Editing a minibinder against a Corynebacterium glucose-6-phosphate 1-epimerase

The target is Corynebacterium glucose-6-phosphate 1-epimerase, or possibly one domain of it: MPGAADAQVAGPVTFTDHGAHLLSADSATGELFYLSADADYSPGSSIRGGVPVIAPWFNDLIEGREPAHGWARRRQWNHEPHEDGYDAWVTWRGLRLVLTVRGAADSLSVGLDVLNRGITTQPVQLALHPYFAVSDVTQVMVARADGRTYEFDGTLVDSREPHAAVGGPTRIIDRAGGREIAVFDQGADHTVVWNPGEADAPGDLDADGWRRFVCVEPARLGTRLRGFTLAPGQSATIGMRVETREL

The starting design is a minibinder of 63 residues: GITRDELYDKAYEALKRTVAERNGNVTVEQLEERIYDLIDDNGYDEELLSTEDLYSIVARALA

Predicted complex (target, then binder):
């Protein structure tokens, strides 16, 4: 059930022009994403759930930049639907963003391109902020390719770890829900694992919503978390491919 | 007309020249922000803005 007035279906996915926001994606193992029943779709807001596009900065890491997580998720984008997904694009203050989403029964691809159409070199950060649906996050384990694991006891987990040299997916192991979600990223230099727990749950989550998701976020944050530089005419890409399987 | 590379070079040099002419009392970043404010104030669609239109807007911002 989409909460956005302009929500659109394109094959297995549902999206809105507000932030080019991927709201839901159907898969062979069911719905991939949590979307809060209390999410705010008003102009300029950030939507709680699905896959927010985080650009051109992450959180408040680039000094002097507001609002947190940049403007991409808060603006209206143009779109072109396809049989199995959508393309979306927007240009604002010199940066052109293009989001490419393609879904199938066994996989989902999300790619974000940025082009500096402006006059000066800019520091940029990019991330995708997927809210992966889980049965109960307190019974879920997240495993990184390098062997690190995360478990969730209802307190805040907010881990921002550099990529290890070892390649491979981050896995969300939901045995109680009977599936594994594997996240393969590209262009990222960090993986963020986040769940707010009960006490730090944002006010726009529905009741017990913190239990229904975990975020595994490909992020390109740049050296010393200060962004990477993007000169005029230069472009960069971040993306993820999501696979699921029954357990 | 003007190529994208020529635009970037000319605009950046004009911004730097303006900073020097104003004894550093304005920064390149502030001048570029003024450019985007002009784009917004005049109702341009930044996605559709031509390089020639942008060059003209730069000239207005530096005037």
């Amino acid at each position: 059930m989409p909460g956005a007035a302009d929500a659109q279906v394109a094959g297995p996915v549902t999206f809105t022009d507000h932030g080019a926001h991927l709201l839901s994606a159907d898969s062979a193992t069911g719905e991939l994403f949590y979307l809060s029943a209390d999410a705010d779709y008003s102009p300029g807001s950030s939507i709680r759930g699905g896959v927010p596009v985080i650009a051109p900065w992450f959180n408040d890491l680039i000094e002097g930049r507001e609002p947190a997580h940049g403007w991409a998720r808060r603006r209206q984008w143009n779109h072109e639907p396809h049989e199995d997904g959508y393309d979306a694009w927007v240009t604002w203050r010199g940066l052109r963003l293009v989001l490419t989403v393609r879904g199938a029964a066994d996989s989902l691809s999300v790619g974000l391109d940025v082009l500096n159409r402006g006059i000066t070199t800019q520091p940029v950060q990019l991330a995708l902020h997927p809210y992966f649906a889980v049965s109960d996050v307190t019974q879920v384990m997240v495993a990184r390719a390098d062997g690190r694991t995360y478990e969730f006891d209802g307190t805040l987990v907010d881990s921002r770890e550099p990529h290890a040299a070892v390649g491979g997916p981050t896995r969300i192991i939901d045995r109680a829900g009977g599936r594994e979600i594997a996240v393969f990223d590209q262009g990222a230099d960090h993986t963020v694992v986040w769940n707010p727990g009960e006490a730090d749950a944002p006010g726009d989550l529905d009741a017990d919503g913190w239990r229904r998701f975990v975020c595994v976020e490909p992020a390109r944050l740049g050296t010393r978390l200060r962004g990477f530089t993007l000169a005029p005419g230069q472009s960069a890409t971040i993306g993820m491919r999501v696979e699921t399987r029954e357990l | 007309g003007i190529t994208r590379d020529e635009l970037y070079d000319k605009a950046y040099e004009a911004l730097k020249r303006t900073v020097a002419e104003r004894n550093g009392n304005v920064t390149v970043e502030q001048l570029e922000e003024r450019i985007y404010d002009l784009i917004d104030d005049n109702g341009y669609d930044e996605e559709l803005l031509s390089t020639e239109d942008l060059y003209s807007i730069v000239a207005r911002a530096l005037a």

The site comprises target strand residues T91, W92 and R96, together with loop residues R93, G94, R117 through T120, and P232. It offers positive charges, backbone groups available for hydrogen bonding, and nonpolar surface at W92 and I119. The binder initially meets it with helix 1, helix 2 and the following loop.

All structures and binding effects here are computed predictions, not measurements. Each mutant is compared with the template, the best design so far.

We begin with S to E at position 56, in helix 3, where the serine has no steady contact with the target. The model reports essentially unaltered binding. The glutamate finds no partner either, which probably explains the indifference, and the starting design remains the template.

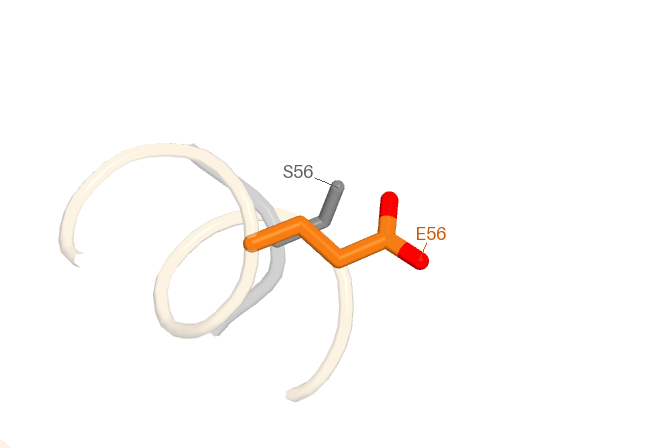
S to E at position 56, with the old side chain gray and the new one orange; target residues, blue in close-ups, are too distant to appear. Dashes in these pictures mark polar contacts in a single prediction; the text goes by what most predictions agree on, which may be fewer bonds.

The next mutant combines E to Q at position 33 with D to E at position 40, both in helix 2. Each old residue forms a salt bridge with target R93, and D40 also rests against target W92. The predicted consequence for complex formation is a gain, and both edits enter the template. Q33 hydrogen-bonds to R93, while E40 keeps the salt bridge. The longer acid may reach better, or removing a charge may ease repulsion among the binder's clustered acids; neither edit can be credited alone.

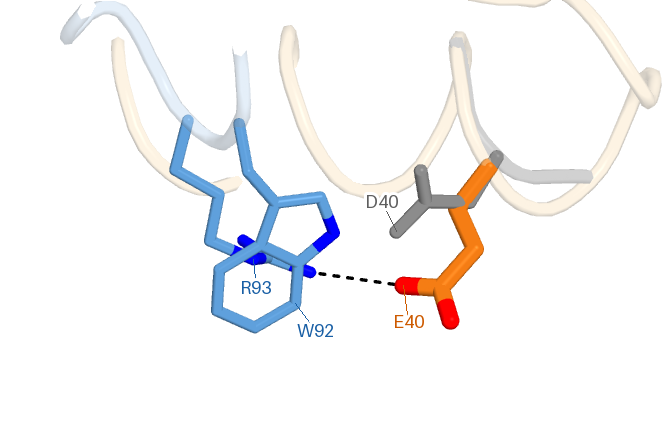
D to E at position 40, beside target W92 and R93.

Now Y to I at position 8 accompanies E to A at position 46. In helix 1, Y8 lies against target R117, G118 and P232 and hydrogen-bonds to the N116 backbone. In the binder's loop, E46 lies along target T91, W92 and R93 and hydrogen-bonds to the backbone of R93 and G94. Relative to the template, the predicted outcome is a large loss, and the edits are dropped. The binder can no longer be placed reliably. Both edits remove hydrogen-bonding groups, so either could be responsible.

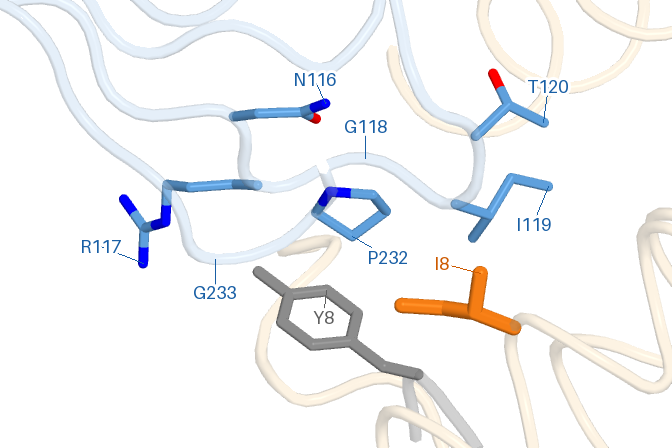
Y to I at position 8, with target N116 through T120, P232 and G233.

Another pairing is V to A at position 28 with E to D at position 46. V28, in helix 2, only grazes target T120, while E46 holds the target backbone at R93 and G94. The model reports greatly impaired binding, and neither edit is kept. No convincing complex emerges. Both side chains become shorter, and this mutant cannot separate their effects.

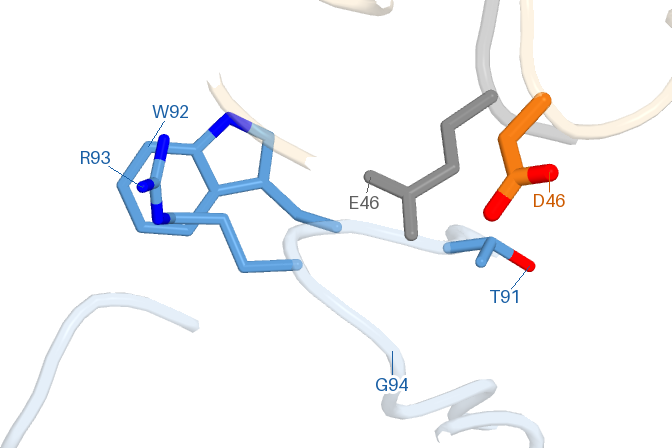
E to D at position 46 in the double mutant, with target T91 through G94.

Next, E to D at position 46 is made alone, altering the same contact with target T91 through G94. Its computed effect on complex formation is a large loss, so E46 stays. Again the binder has no dependable placement. Aspartate keeps the charge but is one methylene shorter, which suggests that the carboxylate must reach far enough to accept hydrogen bonds from the target backbone.

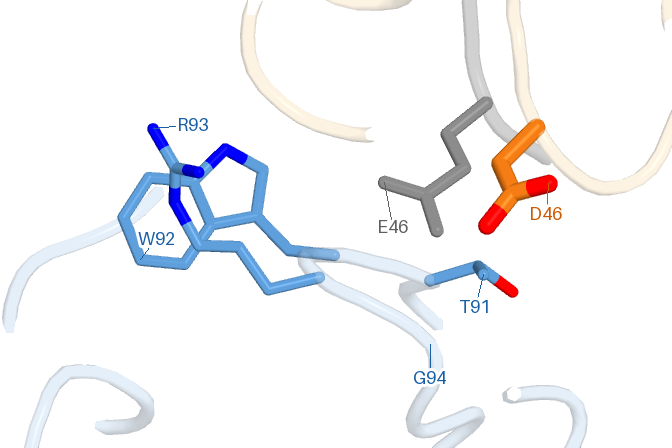
E to D at position 46 alone, with target T91 through G94.

V to Y at position 28 puts an aromatic ring where valine brushes target T120. Against the template, the predicted outcome is a large gain, and Y28 is carried forward. The tyrosine rests on target I119. Binder E32 now touches target G118, and binder L49 and T51 form hydrogen bonds with target R117. Meanwhile, helix 1 gives up some packing, and its R4 no longer sits near the like-charged R117. The benefit may come from this wider resettling as much as from the ring.

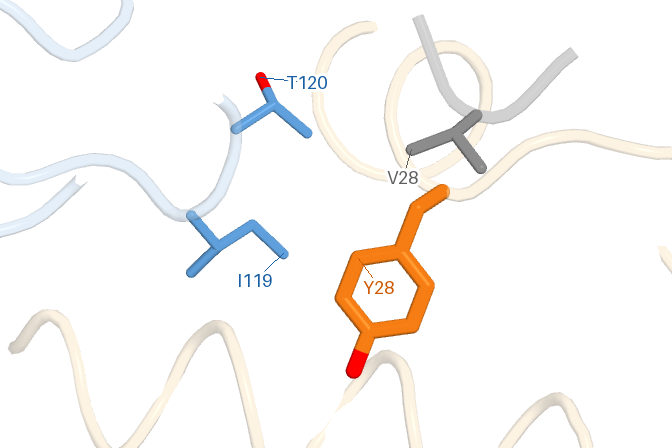
V to Y at position 28, near target I119 and T120.

Y to W at position 36 changes a helix 2 residue that lies against target R93 and G94. The model returns severely impaired binding, and the template keeps its tyrosine. There is no trustworthy complex to inspect. Glycine lets a ring approach the backbone closely, and the bulkier indole may not fit that space.

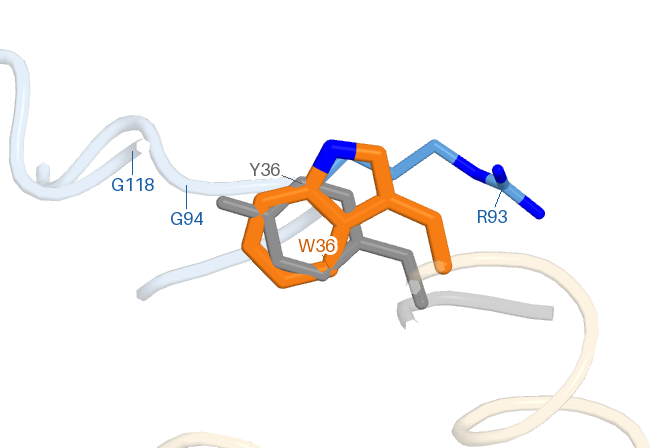
Y to W at position 36, with target R93, G94 and G118.

Y to E at position 36 replaces the same ring over target R93 and G94 with an acid. Complex formation is predicted to suffer heavily, and the edit is discarded. The binder finds no well-defined position. Although glutamate could in principle pair with the arginine, charge apparently cannot replace the ring's flat packing surface.

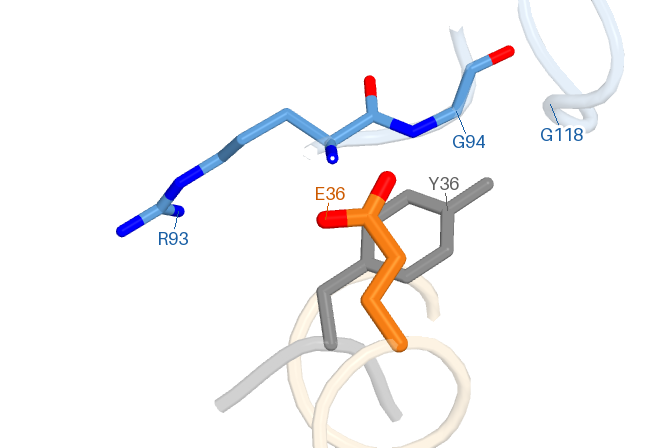
Y to E at position 36, with target R93, G94 and G118.

S to T at position 50 adds a methyl group to a loop residue that only skims target R117. Compared with the template, the computed outcome is a large loss, so S50 remains. The bound arrangement becomes uncertain. So light a contact does not explain the result, although a branched side chain might distort the binder's loop.

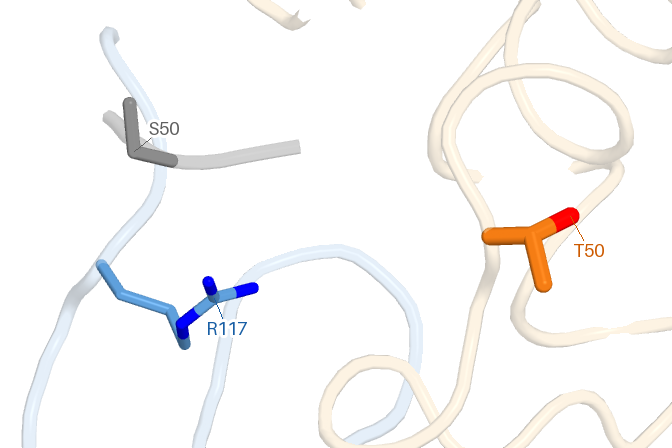
S to T at position 50, overlaid on the template's pose, with target R117.

R to K at position 17, in helix 1, comes together with S to E at position 56. Neither old residue touches the target consistently. The model indicates much weaker binding, and both edits are dropped. The new residues make no steady contact either, yet the binder shifts: its Y8 and A11 settle against target I119, while its Y28 loses packing there and its E32 loses a hydrogen bond to the I119 backbone. The position 56 edit was neutral on an earlier template, which casts suspicion on position 17, but local contacts do not explain the shift.

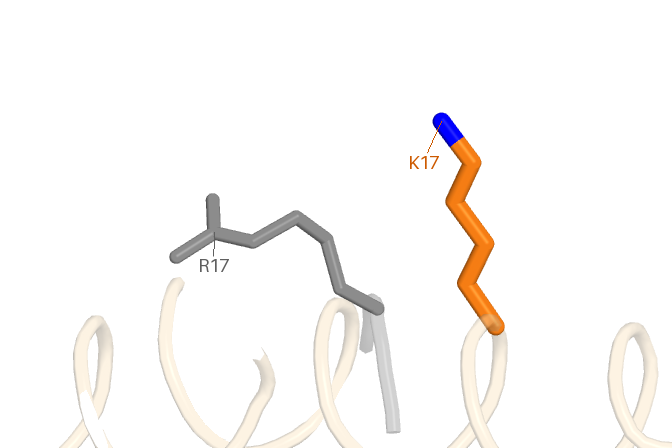
R to K at position 17, with the template overlaid on the mutant's pose and no target residue near enough to draw.

Y to V at position 28 is now paired with Q to N at position 33. Y28 rests on target I119, and Q33 hydrogen-bonds to target R93. The expected effect on complex formation is a gain, and this mutant becomes the template. V28 contacts both I119 and T120, and N33 keeps the bond to R93. With valine restored, only N33 distinguishes this design from the template that preceded Y28. The shorter amide therefore appears to suit this interface better than glutamine, perhaps by letting helix 2 sit closer.

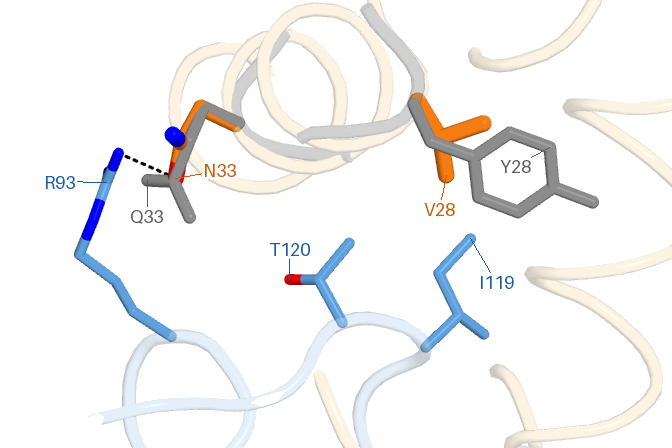
Y to V at position 28 and Q to N at position 33, with target R93, I119 and T120.

In the binder's loop, E to I at position 46 joins L to Q at position 49. E46 spans target T91 through G94, and the backbone of L49 hydrogen-bonds to target R117. Set against the template, the predicted outcome is a loss, and neither edit is kept. Q49 preserves the backbone bond, but I46 touches only T91, and binder E47 trades its packing on T91 for a salt bridge with R117. Isoleucine's inability to make glutamate's hydrogen bonds is the likely cause, though the edits are not separated.

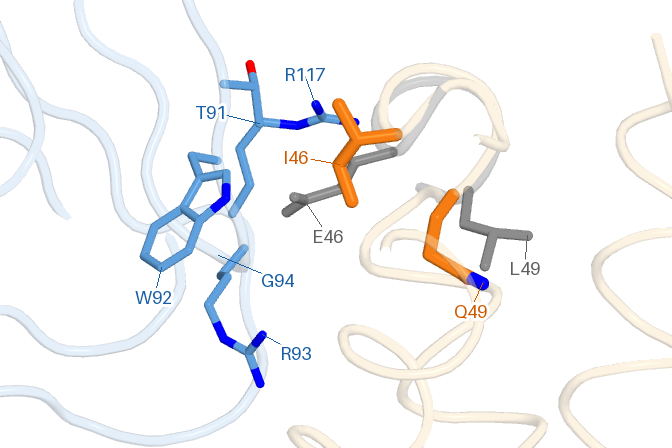
E to I at position 46 and L to Q at position 49, with target T91 through G94 and R117.

Y to H at position 36 puts a smaller ring where tyrosine covers target R93 and G94. The model reports impaired binding, so Y36 stays. Histidine still lies against R93 but no longer reaches G94, suggesting that it supplies only part of the needed surface.

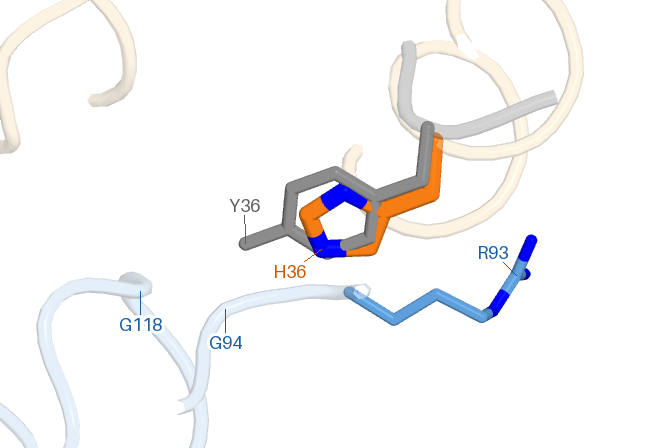
Y to H at position 36, with target R93, G94 and G118.

Y to S at position 36 keeps a hydroxyl but removes the ring that meets target R93 and G94. The predicted consequence for the complex is a large loss, and the template stands. No reliable placement is found. Taken with the other edits here, this points to a need for a ring of about tyrosine's size.

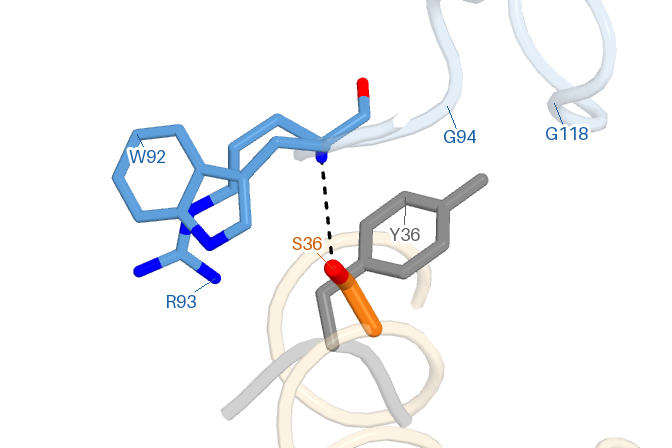
Y to S at position 36, with target W92, R93, G94 and G118.

E to S at position 47 shortens a loop residue that touches and hydrogen-bonds to target T91 and forms a salt bridge with target R96. Relative to the template, the computed outcome is a wash, and E47 is retained. S47 merely brushes target R117, while binder E46 gains a salt bridge with that arginine. The new pairing may compensate, or the original contacts may contribute little.

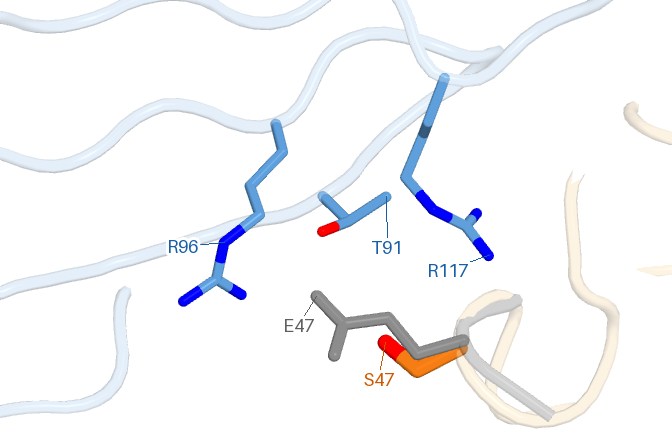
E to S at position 47, with target T91, R96 and R117.

The best design overall is the current template: GITRDELYDKAYEALKRTVAERNGNVTVEQLENRIYDLIEDNGYDEELLSTEDLYSIVARALA

It differs from the start by E to N at position 33 and D to E at position 40. Its predicted binding is far better, and its interface is modelled with confidence.

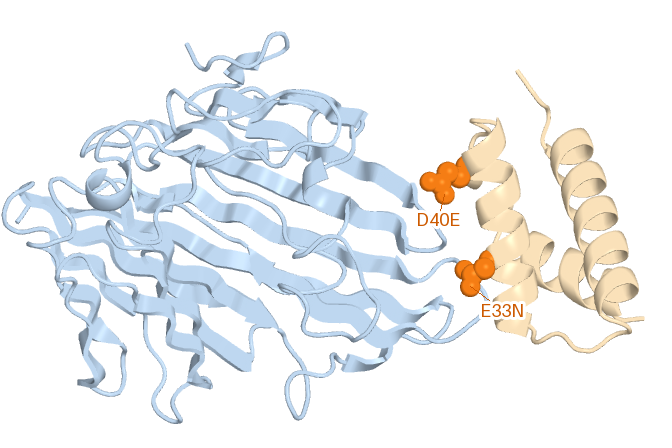
The whole final complex, with the target pale blue, the binder pale orange and the changed side chains, N33 and E40, as orange spheres.

The predictions favor a binder that fits closely around target R93 and G94. Binder position 46 needs glutamate's reach to the target backbone, and position 36 does best with tyrosine. Around the R93 side chain, the favored set is a short neutral amide at 33 with acids at 37 and 40. On the other target loop, binder E32 hydrogen-bonds to I119 and T120, binder L49 and T51 hold R117, and binder V28, L54, Y55 and V58 give I119 nonpolar cover, although most of these positions are untested. Position 28 can accommodate valine or tyrosine, and position 47 tolerates serine.

The predictions argue against shortening E46 or making it nonpolar, against larger, smaller or acidic replacements for Y36, and against threonine at 50. They also advise caution with lysine at 17 alongside glutamate at 56, even though neither sits on the target.